The starting design is a 76-residue minibinder that lays its fourth strand alongside a strand of its target, cyclic pyranopterin monophosphate synthase from Alphaproteobacteria.

Starting design: DNLDVDADAESLGDKYIRVTVYVKDLDDDDSEEETFIFDIKKKYKNSAYGYNKGGYWFIIDYSDKGIEVYVLKDDN

Target: MTSLTKKIFTHINSSGEANMVDVSHKKPNKRIAIASGSLNVSSKTLELIKGDNIEKGDIFSTARIAGIMASKKTHELIPLCHNINLDFVKVDIEVDEKMSSINVISESHTTQKTGVEMEALVACSVACLTIYDMIKSIDKKASITDIKLDFKSGGKSGTYKRR

Predicted complex (target, then binder):
Amino acid sequence: MTSLTKKIFTHINSSGEANMVDVSHKKPNKRIAIASGSLNVSSKTLELIKGDNIEKGDIFSTARIAGIMASKKTHELIPLCHNINLDFVKVDIEVDEKMSSINVISESHTTQKTGVEMEALVACSVACLTIYDMIKSIDKKASITDIKLDFKSGGKSGTYKRR
Amino acid sequence: DNLDVDADAESLGDKYIRVTVYVKDLDDDDSEEETFIFDIKKKYKNSAYGYNKGGYWFIIDYSDKGIEVYVLKDDN
């Protein structure tokens, strides 16, 4: 039985031609890391954020973009990190009304030898700092907590997953 | 960086949004417009995506306001 990786996109390249990535006989050489962090905020703060869509949109969009831009500059921020070609970063921000928190999740990918844990952690951390900066006038007691690595794979030591 | 950037977004079935980005490097007289396509999942609303492709960093922000696209030349 042959192992087949299904084609997962219908992209058109820069010249307008369809470009397929077929890896049916070859495994991707990919390094992945996922990190997360939280802001603890008051329930009043969450109500204020939800009540003004323009301000909410600016806060979370700005934080997501800041996290992505910071991940690209990880080697400038963390002195012993290597400069790597970062292929992909994703930043998600979710409100948890039950826990009265704003949760940030980041994901980073590379096909280079060096892991991407720090790039995910930096993306998450700077997104959290950006949210804090934008809400500090309405929530002086907000705190950033639980910045941590949740998952990594593709390295010589194998997969890590936080329980 | 001196880039001419345009983009559009359209639904691709019920699971994806196709974001098409057109880039021309205005500092390179020999450059032609390049087209880049990114399919992002609809279920991951309130997400931003950074892609390193073709010598550029693409940032696609998907929020309640829709899709915003930013393009930077790669610093590396």
């Amino acid at each position: 039985m042959t192992s087949l990786t299904k084609k997962i996109f219908t992209h058109i390249n820069s010249s307008g031609e369809a470009n397929m990535v077929d890896v049916s006989h070859k495994k991707p050489n990919k390094r992945i890391a996922i990190a997360s962090g939280s802001l603890n905020v008051s329930s009043k703060t969450l109500e204020l954020i939800k009540g003004d869509n323009i301000e909410k949109g600016d806060i979370f969009s700005t934080a997501r973009i800041a996290g992505i831009m910071a991940s690209k500059k990880t080697h400038e921020l963390i002195p012993l990190c290597h400069n790597i070609n970062l292929d992909f970063v994703k930043v998600d921000i979710e409100v948890d009304e039950k826990m009265s928190s704003i949760n940030v999740i980041s994901e980073s990918h590379t096909t280079q030898k060096t892991g991407v844990e720090m790039e995910a952690l930096v993306a998450c951390s700077v997104a959290c700092l950006t949210i804090y900066d934008m809400i500090k006038s309405i929530d002086k007691k907000a705190s950033i907590t639980d910045i941590k690595l949740d998952f990594k794979s593709g390295g010589k030591s194998g997969t890590y997953k936080r329980r | 960086d001196n880039l001419d950037v345009d983009a559009d977004a359209e639904s691709l079935g019920d699971k994806y949004i196709r974001v098409t980005v057109y880039v021309k490097d205005l500092d390179d007289d020999d450059s032609e417009e390049e087209t880049f396509i990114f399919d992002i999942k609809k279920k991951y609303k309130n997400s931003a995506y950074g892609y390193n492709k073709g010598g550029y960093w693409f940032i696609i922000d998907y929020s309640d306001k829709g899709i915003e696209v930013y393009v930077l030349k790669d610093d590396n």

Binder Ala48, Gly50 and Asn52 pair backbones with target Val91, Val89 and Asp87. Nearby, binder Trp57, Ile59 and Asp61 rest against a target helix. All structures and binding effects here are computed, and only experiments could confirm them. Each trial modifies the reference, meaning the best design so far.

## Trial 1

Problem: What is the net effect of the binder replacements R18P+I59S+Y70F?

Solution: A large predicted loss in binding, with no reliable pose. Binder Ile59 covers target Ile65 and Ile68, a hydrophobic patch that serine probably suits poorly. Proline may also distort strand 2.

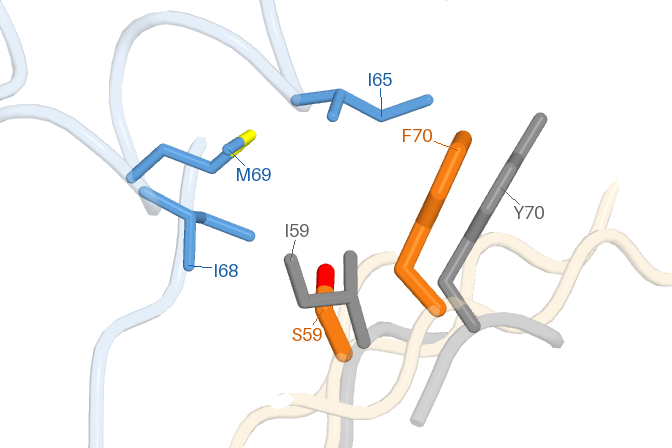
Y70F and I59S are overlaid on the reference pose near target Ile65 and Ile68, with old side chains gray, new ones orange and target residues blue. Here and below, any dashes link polar atoms that lie close in one sampled model; the text follows the consensus of the predictions, so the two can differ.

## Trial 2

Problem: Would Y49I+D61S+Y62Q disrupt binding?

Solution: Yes, severely, in the prediction. No convincing complex forms, possibly because serine cannot keep binder Asp61's salt bridge to target Arg64.

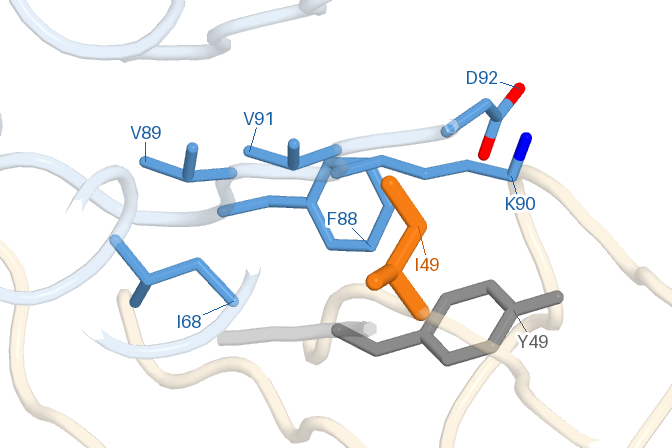
Y49I is overlaid near target Phe88 and Lys90.

## Trial 3

Problem: Would E33G+I37L+D61Y+L72F make a stronger or weaker binder?

Solution: Much weaker as modelled, and its placement is uncertain. Losing binder Asp61's charge is again a suspect, since the other replaced residues make little or no contact.

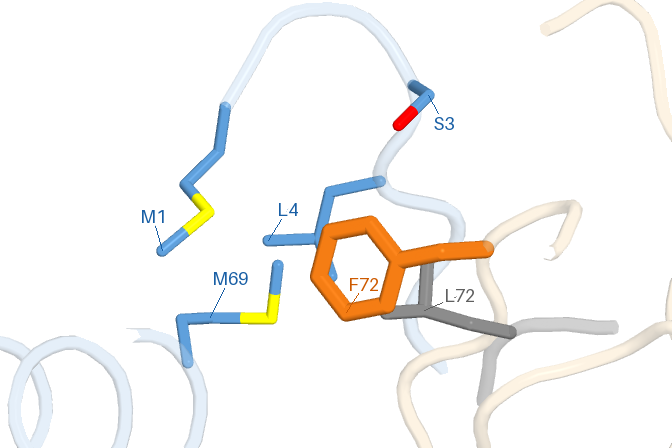
L72F appears near target Leu4 and Met69.

## Trial 4

Problem: Determine whether I37S+G50I+W57E retains, exceeds or falls short of the reference's binding.

Solution: Predicted binding falls far short, without a dependable pose. Isoleucine may crowd the paired strands, while glutamate removes the binder ring that lies against target Lys72 and Leu86.

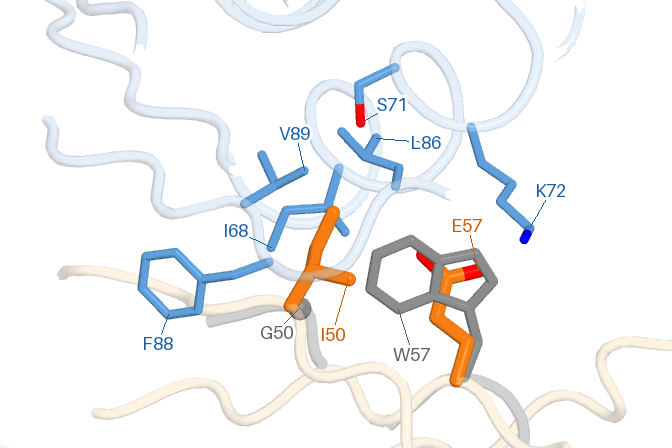
G50I and W57E are overlaid near target Lys72, Leu86 and Val89.

## Trial 5

Problem: What is the net effect of T35Y+Y44K+I59V+D61K?

Solution: A large computed loss, leaving the pose unresolved. Binder positions 44 and 61 face target Lys90 and Arg64, so the new lysines plausibly meet repulsion.

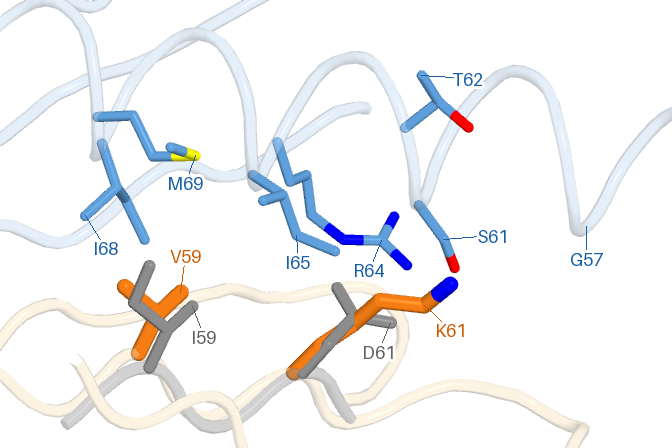
D61K and I59V are overlaid near target Arg64, Ile65 and Ile68.

## Trial 6

Problem: Would E33P+A48K+Y51R disrupt binding?

Solution: Yes, predicted binding drops sharply and no clear pose emerges. Lysine would put positive charge beside target Arg64, and arginine removes the binder's aromatic contact with target Phe88.

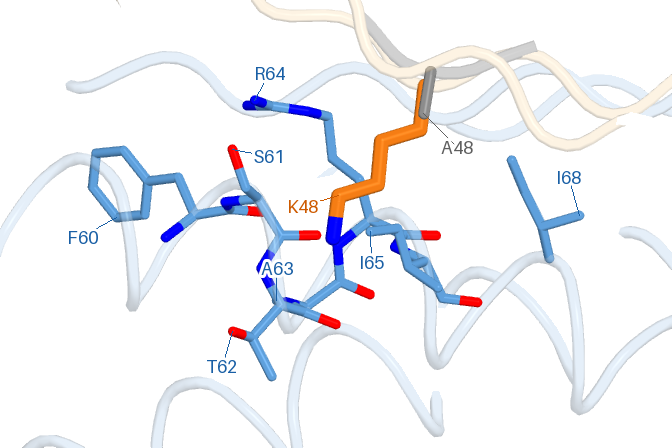
A48K is overlaid near target Arg64.

## Trial 7

Problem: Would E10V+Y49L+G50A make a stronger or weaker binder?

Solution: Stronger, as predicted, and this becomes the reference. Binder Ala50 keeps the backbone bond to target Val89, and its added methyl brings packing against target Ile68 and Val89. Binder Leu49 preserves contact with target Phe88 and Lys90, while binder Val10 reaches target Ser15. Filling a small hydrophobic gap may help, but the pose also shifts and no replacement is tested alone.

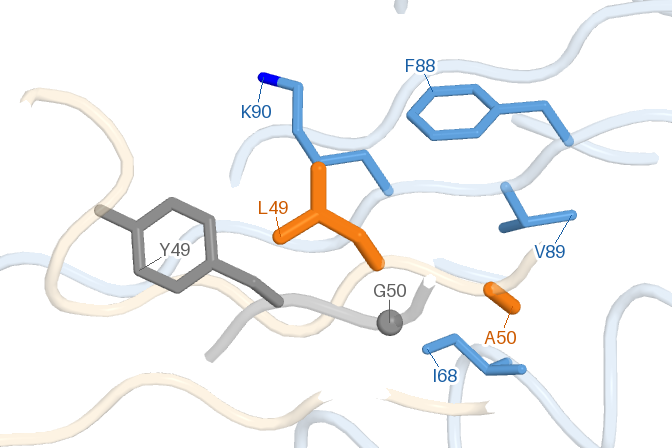
Y49L and G50A appear with target Ile68, Phe88, Val89 and Lys90.

## Trial 8

Problem: Does V5N+Y51K+N52Y+V69D retain, exceed or fall short of the reference's binding?

Solution: It falls far short in the model, with no trustworthy placement. Binder Tyr51 leans on target Phe88, and binder Asn52 hydrogen-bonds to target Leu86's backbone. Replacing both may loosen this end of the strand.

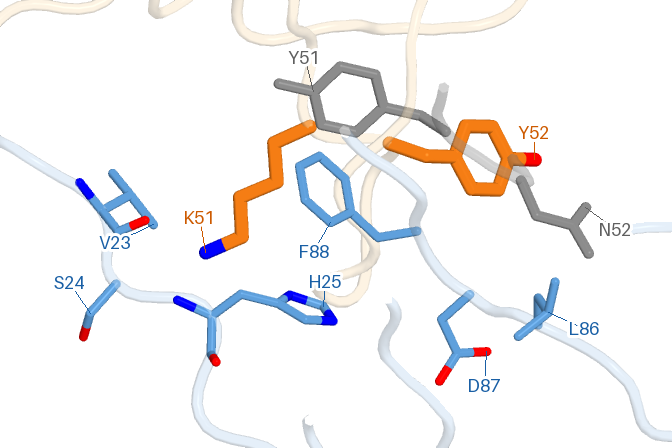
N52Y and Y51K are overlaid near target Leu86, Asp87 and Phe88.

## Trial 9

Problem: What is the net effect of D8K+A48T+E68S?

Solution: A large predicted loss, although binder Thr48 adds a hydrogen bond to target Arg64. Binder Ser68 gives up glutamate's salt bridge to target Lys7 and its packing against target Phe9, which may outweigh the new bond.

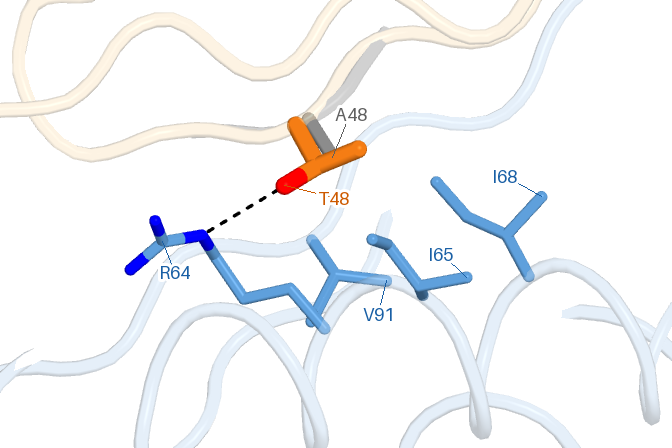
A48T appears with target Arg64, Ile68 and Val91.

## Trial 10

Problem: Would S47R+E68D+N76Y disrupt binding?

Solution: Yes, modelled binding suffers badly and the pose becomes uncertain. Arginine may not fit where binder Ser47 hydrogen-bonds to target Asp92, and aspartate may be too short to reach target Lys7.

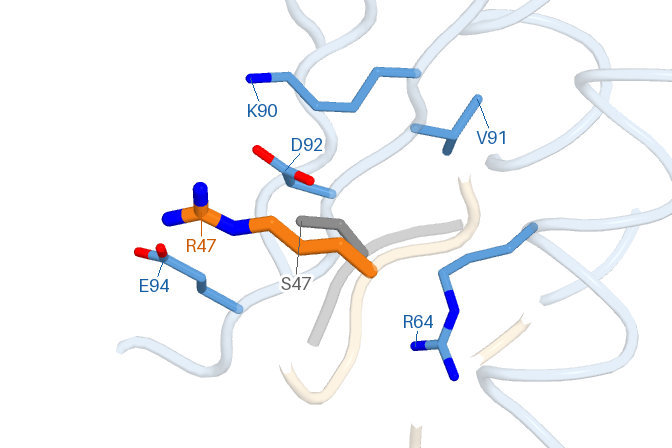
S47R appears near target Lys90 and Asp92.

## Trial 11

Problem: Would L12F+S47M+A50M make a stronger or weaker binder?

Solution: Weaker, by prediction. Binder Met50 gains contact with target Leu86 and Phe88, but binder Met47 loses the hydrogen bond to target Asp92. The pose shifts, and binder Asn46 unpairs from target Ile93, suggesting that added bulk strains the strand pairing.

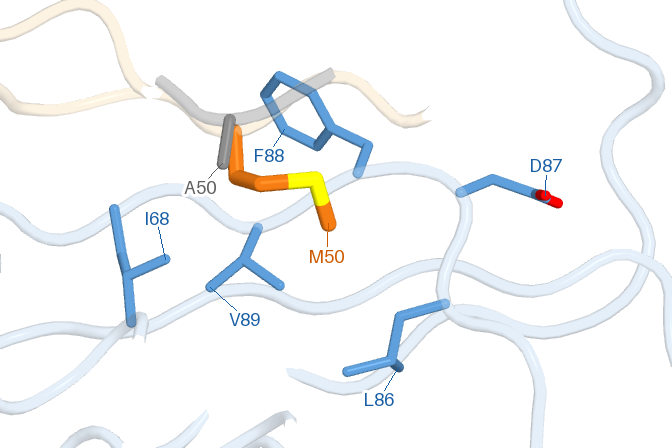
A50M appears with target Ile68, Leu86, Phe88 and Val89.

## Trial 12

Problem: Does D6A+Y16S+Y51E retain, exceed or fall short of the reference's binding?

Solution: Computed binding falls far short, with no settled pose. Losing binder Tyr51's ring against target Phe88 seems the likeliest cause, as the other two positions only graze the target.

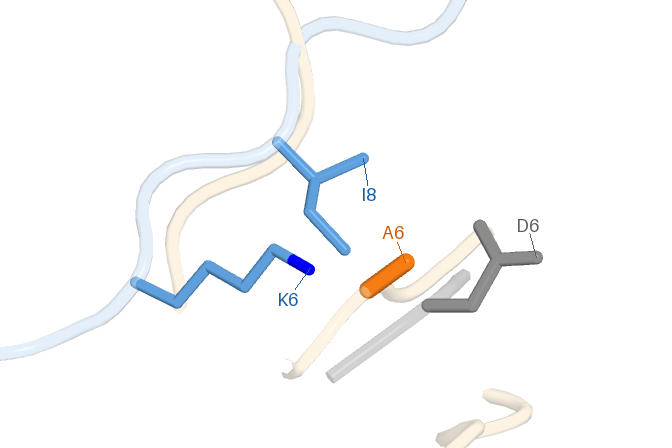
D6A is overlaid near target Lys6 and Ile8.

## Trial 13

Problem: What is the net effect of D6E+D61T+I67L?

Solution: A large predicted loss, without a credible complex. Two replacements are conservative, so suspicion falls on threonine, which lacks the charge to pair with target Arg64.

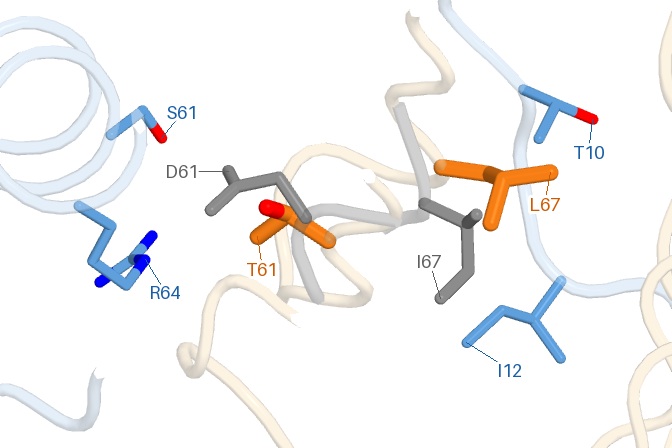
I67L and D61T are overlaid near target Thr10, Ser61 and Arg64.

## Trial 14

Problem: Would D8K+L12N+L72E disrupt binding?

Solution: No, it enhances predicted binding, and all three replacements carry forward. Binder Glu72 trades leucine's contact with target Met69 for a salt bridge to target Lys72 and packing against target Leu4. Binder Asn12 hydrogen-bonds to the backbone of target Ala18, which leucine only brushes. Either polar pairing could contribute, while binder Lys8 makes no lasting contact.

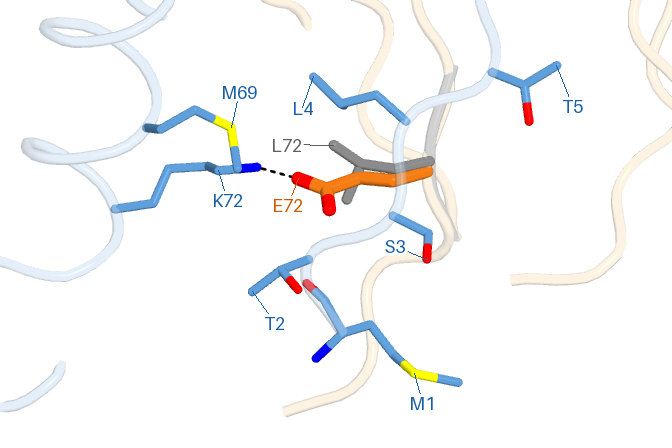
L72E appears with target Leu4, Met69 and Lys72.

## Trial 15

Problem: Would D6K+S11P+Y44D+F58I make a stronger or weaker binder?

Solution: Stronger in the model, making this the reference. Binder Asp44 turns packing against target Lys90 into a salt bridge. Binder Pro11 loses serine's backbone bond to target Asn13 but nestles against target Ile12, Asn13 and Ser14. Both changes may help, whereas binder positions 6 and 58 have no steady contact.

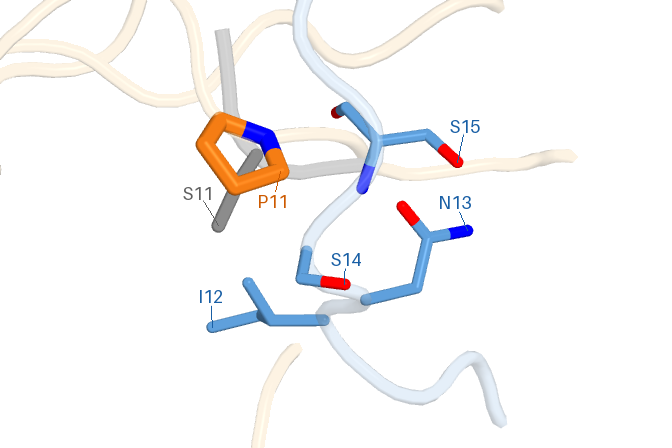
S11P appears with target Ile12, Asn13 and Ser14.

## Trial 16

Problem: Does N46Y+A50T+E72H retain, exceed or fall short of the reference's binding?

Solution: Expected binding falls far short, and the placement is unreliable. Branched threonine may crowd target Ile68 and Val89, while histidine cannot keep the salt bridge to target Lys72.

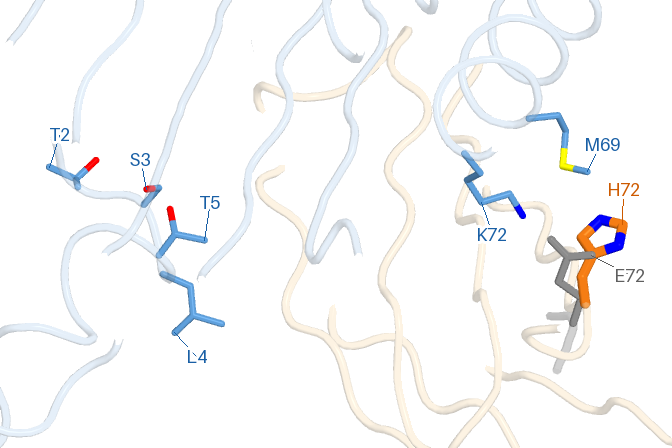
E72H appears near target Met69 and Lys72.

## Trial 17

Problem: What is the net effect of A48I+L49Y+E68R+D75E?

Solution: A large computed loss, with no firm pose. Arginine may repel target Lys7, and isoleucine may crowd target Arg64. Binder Tyr49 is less suspect because the starting design accommodates it.

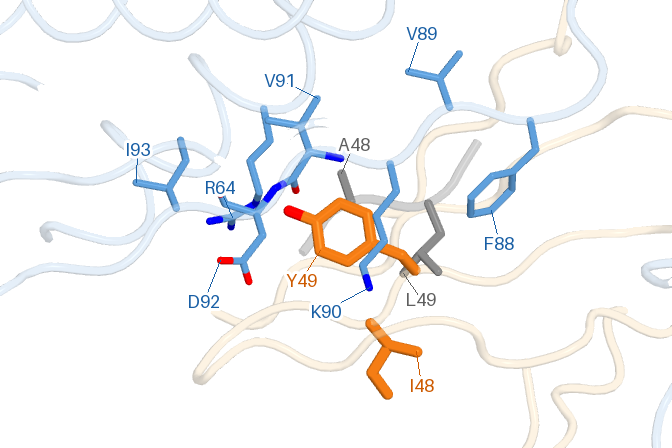
A48I and L49Y are overlaid near target Arg64, Phe88 and Lys90.

## What the predictions favor

The best design comes from trial 15 and is predicted to bind far better than the start, with a confidently modelled interface. It combines E10V+Y49L+G50A, D8K+L12N+L72E and D6K+S11P+Y44D+F58I.

Final design: DNLDVKAKAVPNGDKYIRVTVYVKDLDDDDSEEETFIFDIKKKDKNSALAYNKGGYWIIIDYSDKGIEVYVEKDDN

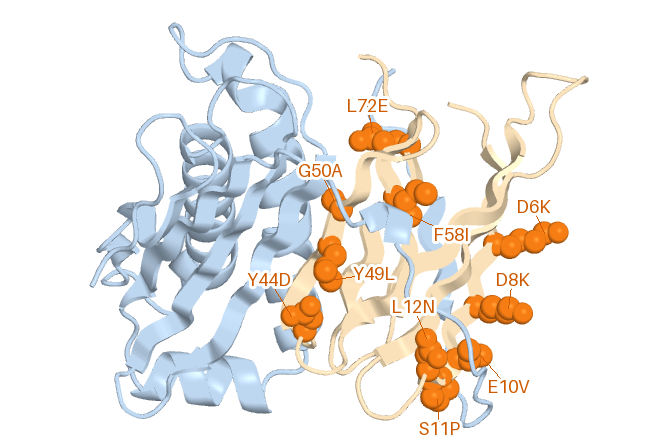
The final complex shows the target in pale blue, the binder in pale orange and the changed side chains as orange spheres.

Because replacements come in groups, preferences at single positions are inferences. The predictions favor close backbone pairing between binder residues 46 to 52 and target residues 87 to 93. On that binder strand, they favor small alanines at 48 and 50, hydrogen-bonding Ser47 and Asn52, hydrophobic Leu49 and aromatic Tyr51. Binder Trp57 and Ile59 supply hydrophobic cover for the target helix, while binder Pro11, Ile67 and Val69 engage the target's N-terminal segment.

Around this core, the predictions favor acidic binder side chains facing basic target ones: Asp44 with Lys90, Asp61 with Arg64, Glu68 with Lys7 and Glu72 with Lys72. They disfavor neutralizing or reversing those binder charges, placing a charge at binder position 51, and enlarging binder positions 47, 48 or 50, even when the larger side chain adds contacts.